Scientist: The target is a ComEA family DNA-binding protein from a Methylococcaceae bacterium: MIKYFIFLLFFSITLHAEPININTSNATEVANALNGIGLKKANAIIDFREKNGPFSSLNELTRVKGIGQKTLNKNQHNINFANP

The starting design is a 78-residue minibinder: SSPAEIHAVYLQNAYDEIEELINNGELDKAISKIEEVESTIKLFVSMAEGEERLQFLKFAAKFYKNVGDVFEEYAEQQ

Folding the sequences together gives this model.
């Protein structure tokens, strides 16, 4: 158990991902691309976007329940805001 | 949906459950769920090949990194 966990942790720190378009991606794609965001928070992002329109800045993301500045700091280089 | 996408959703749902357990202080239950997920990951890796296996390994690596971060945050708050 622990040996696989440690191996995969080292593997994960070398992974690279292209920035995700937060305004066009679905919940699964958001959860895959962003750190510390599972399906529940990803769905909350989609729901917020559906109700309030496209995000224009990182600060708007903090208005989503469960998304705080610490989460944004982890992900700031992985998000783009191109309009749909 | 592709097999890799199905596995990603499984891991995303598992992450949500584990995060909640850790944040509630239910560490024994979180560890039990992690062990269940680890067994499932081993099965998926053994069955997958080529590009599908690589994609699944990326999903699994992200799962463990995210879980590790939650444990770290919990420990820092104690």
């Amino acid at each position: 158990m622990i040996k696989y966990f440690i191996f995969l942790l080292f593997f994960s720190i070398t992974l690279h991902a292209e920035p995700i378009n937060i305004n066009t991606s679905n919940a699964t794609e958001v959860a895959n691309a962003l750190n510390g965001i599972g399906l529940k928070k990803a769905n909350a992002i989609i729901d917020f976007r559906e109700k309030n329109g496209p995000f224009s800045s990182l600060n708007e993301l903090t208005r989503v329940k469960g998304i705080g500045q610490k989460t944004l700091n982890k992900n700031q280089h992985n998000i783009n805001f191109a309009n749909p | 949906s592709s097999p890799a996408e199905i596995h990603a959703v499984y891991l995303q749902n598992a992450y949500d459950e584990i995060e909640e357990l850790i944040n509630n202080g239910e560490l024994d239950k979180a560890i039990s769920k992690i062990e269940e997920v680890e067994s499932t990951i081993k099965l998926f890796v053994s069955m997958a090949e080529g590009e599908e296996r690589l994609q699944f390994l990326k999903f699994a690596a992200k799962f463990y990194k995210n879980v590790g971060d939650v444990f770290e945050e919990y420990a820092e708050q104690q």

Where do they meet?

Colleague: Mainly around the target's L34–G38 loop and its flanking helices. The binder's first helix lies against target T28, A31, N32 and G36 through K41. Its third helix meets the loop, K74 and the greasy N-terminal stretch, which the second helix also touches. All structures and binding changes here come from computation, not measurement.

Scientist: What happens with K58R, K62R and E73K in the third helix?

Colleague: That mutant is predicted to diminish binding sharply, and has no reliable pose. Originally, K58 rests on target L15, K62 hydrogen-bonds to target N35, and E73 pairs with target K74. Reversing that last charge could bring repulsion, though any of the mutations may contribute.

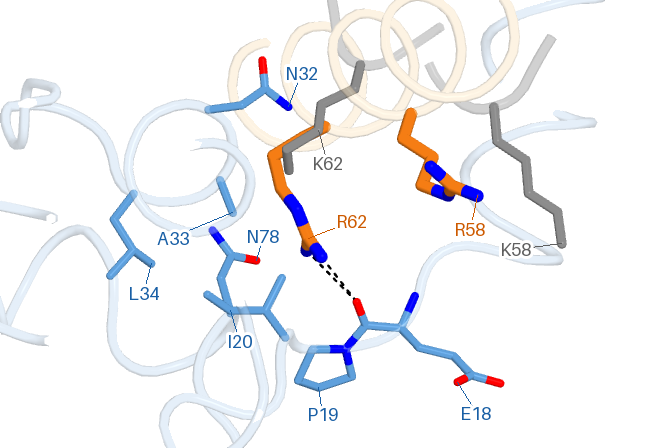
K62R and K58R near target N32, A33 and L34, with old side chains gray, new ones orange and target residues blue. Here and below, any dashes link polar atoms that lie close in one sampled model; the text goes by what most predictions agree on, which may be fewer bonds.

Scientist: And A8V, Q12N and D69N?

Colleague: They are predicted to diminish binding. Q12 hydrogen-bonds to target N32 and the T28 backbone, while A8 and D69 only graze target N32 and K74. The mutant's placement is uncertain, leaving the cause open.

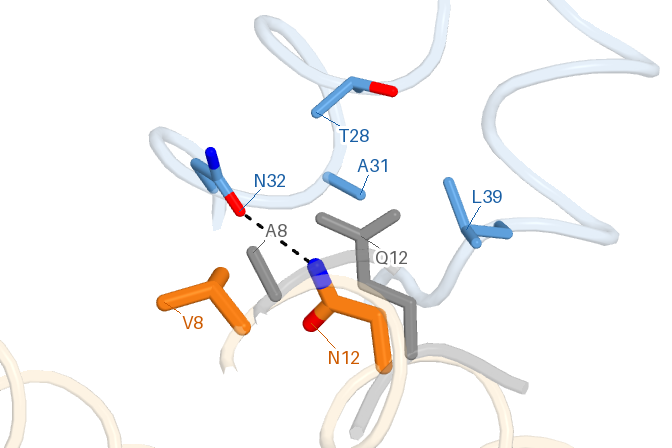
Q12N and A8V beside target T28, A31, N32 and L39.

Scientist: How about K58W, K62N and E73D?

Colleague: Binding is predicted to diminish greatly, with no dependable pose. Asparagine may be too short to replace K62 against target N32, L34 and N35, or tryptophan may fit poorly beside target L15.

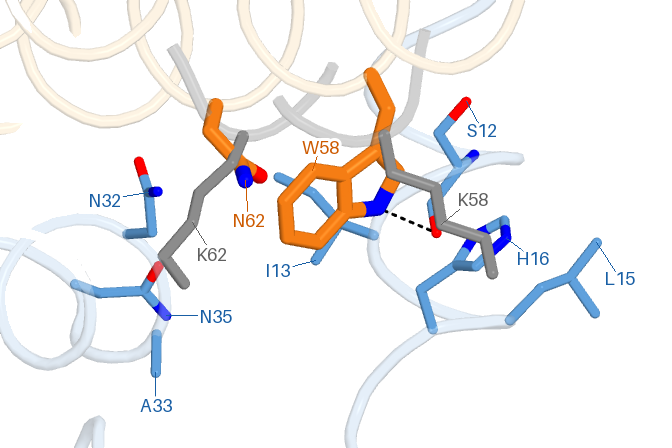
K62N and K58W near target L15, N32 and N35.

Scientist: What do L57M, K65R and N66D do?

Colleague: They are predicted to boost binding, and this mutant becomes the running best. D66 keeps the hydrogen bond to the target's G36 backbone, and binder K62 gains one to the A31 backbone. M57 brushes target L8 instead of F11, and R65 trades packing on L9 for light contact with S12 and N35. Added negative charge may suit this lysine-rich site, but no mutation is isolated.

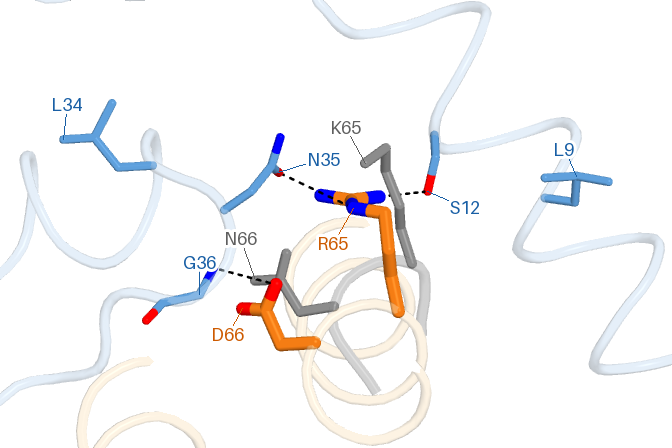
N66D and K65R beside target L9, S12, N35 and G36.

Scientist: On that background, E5Y, Q12N and E72K?

Colleague: Predicted binding is essentially unchanged, so the running best stays. N12 loses Q12's contacts with target T28 but keeps A31, L39 and the hydrogen bond to N32. Y5 now leans on T28, perhaps compensating. Position 72 has no lasting contact either way.

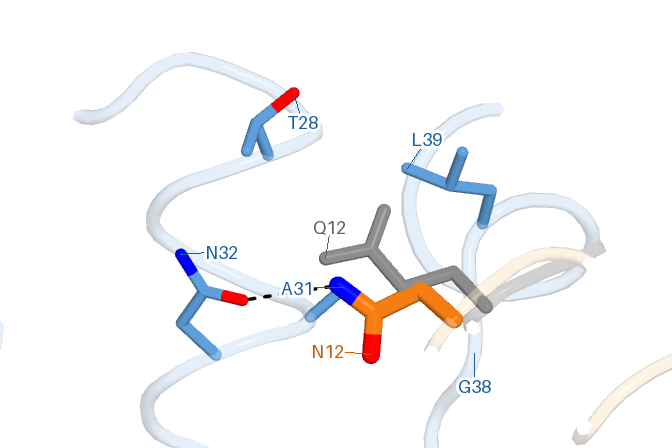
Q12N among target T28, A31, N32 and L39.

Scientist: What about A8S with E73D?

Colleague: This pair is predicted to boost binding greatly, and is carried forward. Serine's hydroxyl turns a glancing contact with target N32 into a hydrogen bond. The shorter D73 forms its salt bridge with target K70 instead of K74. Binder K62 and D66 also gain packing on target L34 and N35, suggesting a snugger fit at the loop.

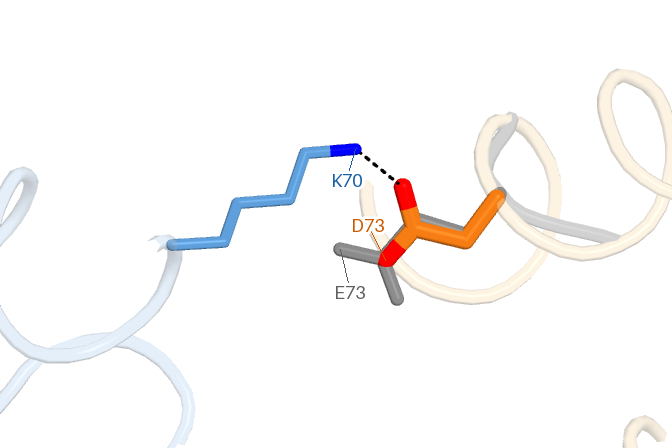
E73D beside target K70.

Scientist: Next, R65L, D66Y and E76I?

Colleague: The mutant is predicted to diminish binding severely and has no clear pose. R65 only skims target N35, but D66 bonds to the G36 backbone and E76 pairs with K70. Hydrophobic replacements probably suit these polar partners badly.

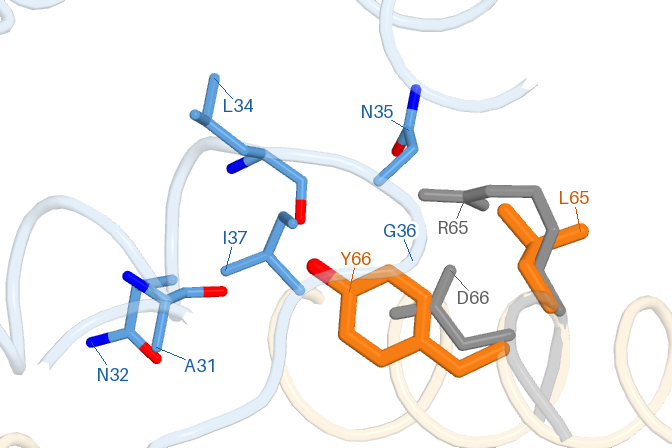
D66Y and R65L near target L34, N35 and G36.

Scientist: And E5K, E19P and E76K?

Colleague: They are predicted to diminish binding steeply, leaving no trustworthy pose. E5 hardly meets the target, but E19 and E76 form salt bridges with target K41 and K70. Both acids go, and proline may also distort the first helix.

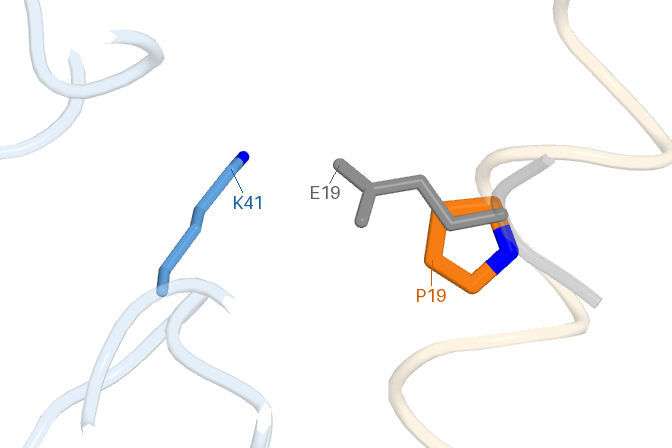
E19P beside target K41.

Scientist: How does Q12A with E19K fare?

Colleague: Binding is predicted to diminish substantially. A12 retains only packing on target L39, and K19 puts a positive charge beside target K41, replacing a salt bridge. Binder D16 also loses its packing on L39. A new hydrogen bond from binder Y15 to the target's G36 backbone apparently cannot compensate.

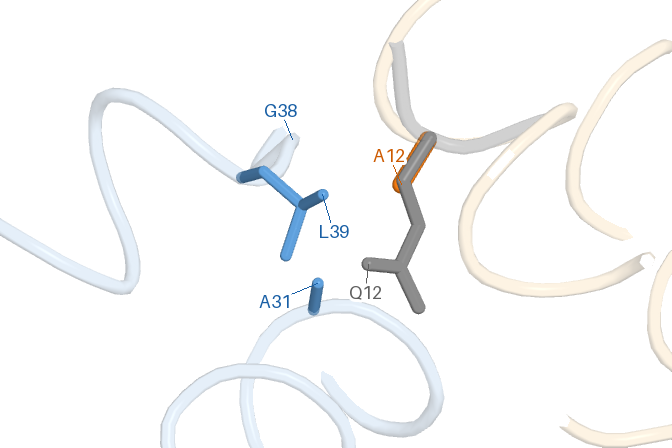
Q12A near target A31, G38 and L39.

Scientist: What of S8Y and K62W?

Colleague: These are predicted to diminish binding heavily, and the pose becomes uncertain. S8 bonds to target N32, while K62 donates hydrogen bonds to the backbone of target A31, L34 and I37. Tryptophan cannot mimic lysine's slender chain and charged tip, and either ring may crowd the site.

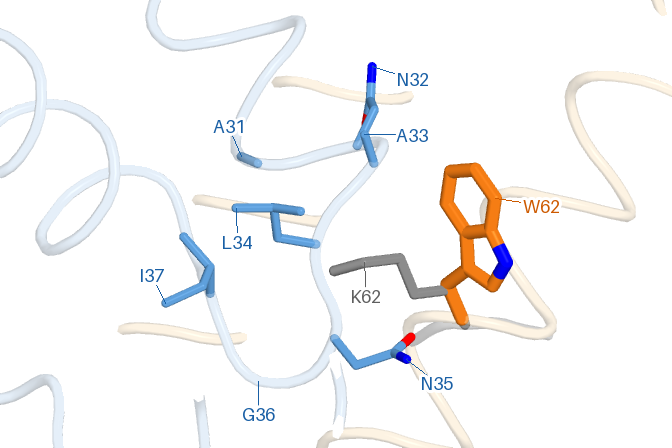
K62W against target A31, N32, L34 and I37.

Scientist: Suppose we take E19K, D66K and E76T?

Colleague: That is predicted to diminish binding drastically, without a settled pose. The acids facing target K41, G36 and K70 all disappear, and the added lysines probably repel this positive surface.

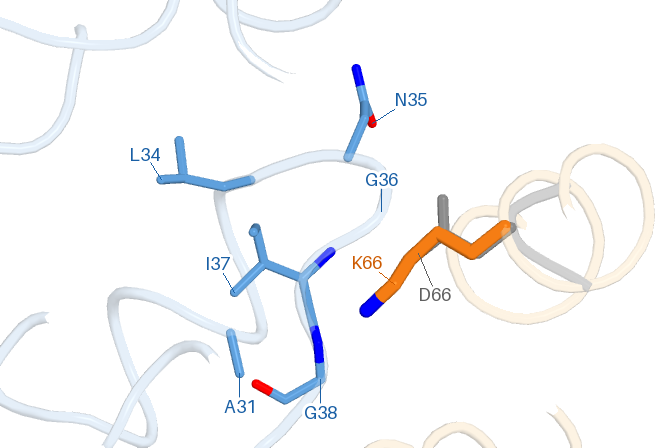
D66K beside target N35, G36 and I37.

Scientist: And Q12M with D16M?

Colleague: Predicted binding diminishes by a wide margin, and no convincing pose emerges. Q12 bonds to target T28 and N32, and D16 to the backbone of L39 and K40. Acids suit the exposed backbone amides at the start of a helix, a role methionine is unlikely to fill.

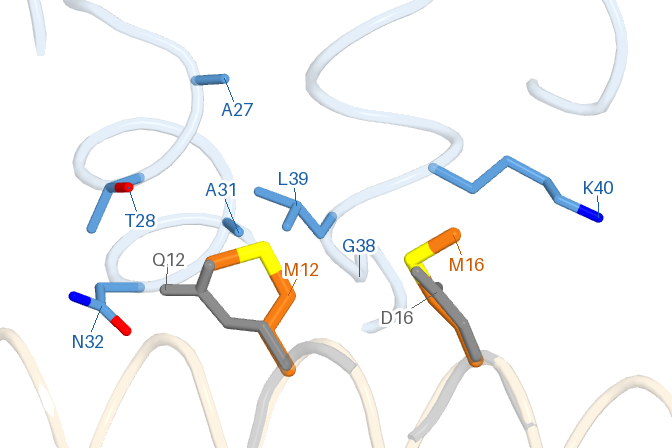
Q12M and D16M near target T28, N32, L39 and K40.

Scientist: What about D16P, E20L and E51Y?

Colleague: They are predicted to diminish binding strongly, with no reliable placement. E20 and E51 have no stable target contact, so suspicion falls on proline, which removes D16's hydrogen bonds and may kink the helix.

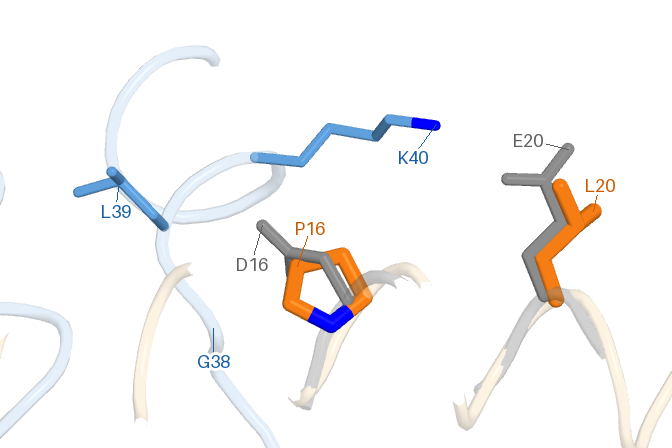
D16P and E20L near target G38, L39 and K40.

Scientist: How do V9I, Q12N and V45L fare?

Colleague: They are predicted to boost binding, giving a new running best. The larger I9 nestles against target L39, which valine only grazes. N12 gives up target T28, keeps A31, L39 and the N32 hydrogen bond, and adds G38. Position 45, in the second helix, has no steady contact before or after. Since Q12N also appears in mutants without a gain, I9 is a plausible but unproven contributor.

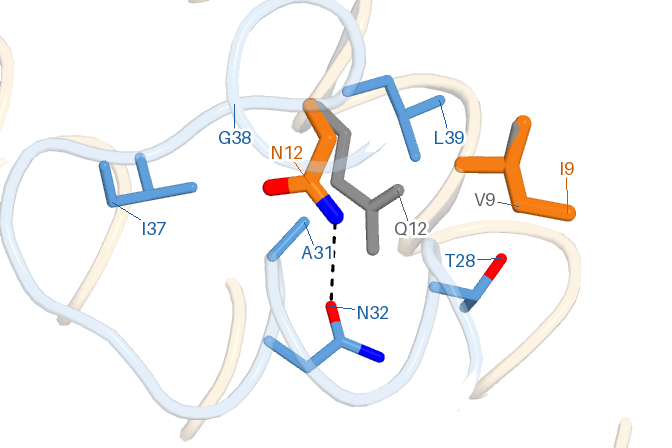
Q12N and V9I beside target A31, N32, G38 and L39.

Scientist: And Y15H with Y64F?

Colleague: This mutant is predicted to diminish binding markedly. H15 covers target G36, I37 and G38 as tyrosine does, position 64 has no persistent contact in either form, and binder D66 loses its packing on target N35. Those contacts hardly explain so large a drop.

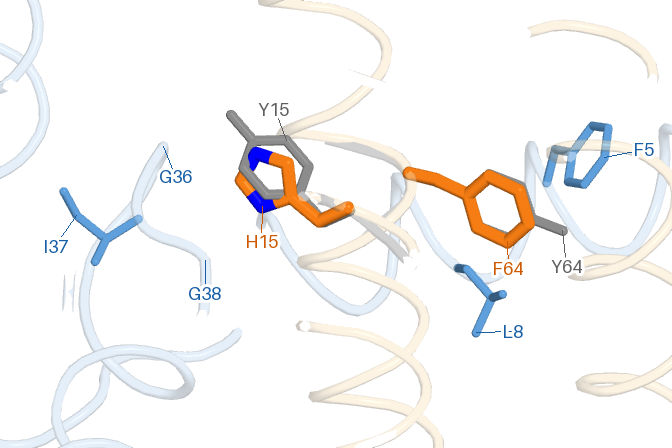
Y15H and Y64F with target F5, L8 and G36 through G38.

Scientist: What do I9Q, E19F and K58L do?

Colleague: Binding is predicted to diminish considerably. Q9 only brushes target T28 and L39, F19 cannot form the salt bridge with K41, and L58 loses hold of L15. Binder D73 also stops packing on target K70. Binder E20 gains a salt bridge with target K40, seemingly too little to offset this.

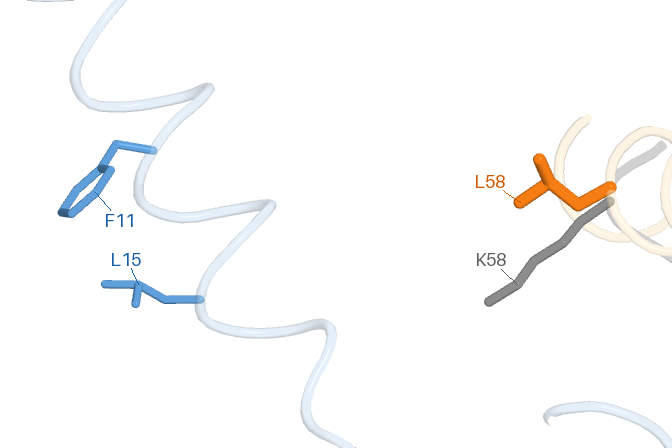
K58L near target F11 and L15.

Scientist: And K42R with A61G?

Colleague: Predicted binding holds about level, and the running best stands. Neither position keeps steady contact with the target here, before or after mutation, which may explain the tolerance.

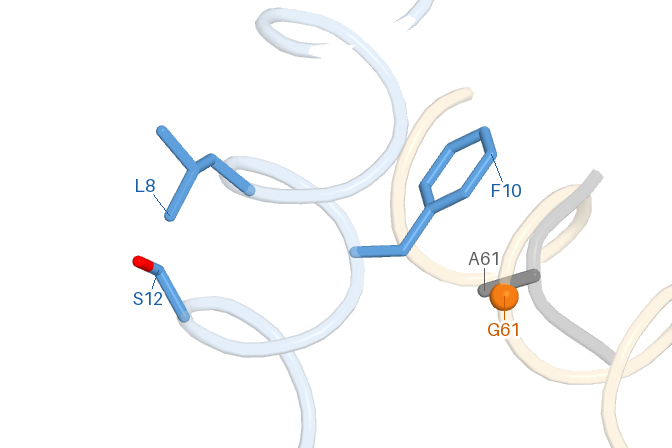
A61G near target L8, F10 and S12.

Scientist: Which design comes out best overall?

Colleague: The one carrying A8S, V9I, Q12N, V45L, L57M, K65R, N66D and E73D. It has a confidently modelled interface and is predicted to bind far better than the start: SSPAEIHSIYLNNAYDEIEELINNGELDKAISKIEEVESTIKLFLSMAEGEERLQFMKFAAKFYRDVGDVFEDYAEQQ

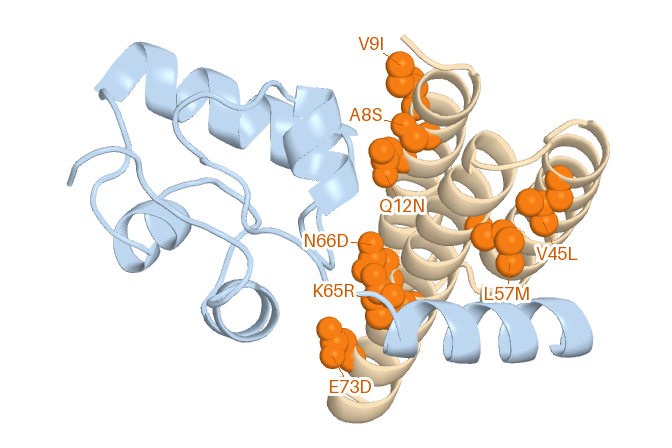
The final complex, with the target pale blue, the binder pale orange and side chains that differ from the start as orange spheres.

Scientist: So what does this target want from a binder?

Colleague: The predictions favor acids facing its lysines: binder E19 for K41, D69 for K74, and D73 and E76 for K70. They favor polar groups matched to its backbone: D16 at L39 and K40, D66 at G36, and K62 at A31, L34 and I37. Binder S8 and an amide at position 12 hydrogen-bond to target N32, as R65 does to S12 and N35.

Packing completes the fit, with binder I9 on target L39, Y15 over the glycine-rich loop, F59 on N32, and L54, M57 and K58 along the N-terminal stretch.

Because mutations come in groups, individual roles remain inferences. Still, the predictions argue against positive charges opposite the target's lysines, prolines in the first helix, and bulky or greasy replacements for the hydrogen-bonding side chains.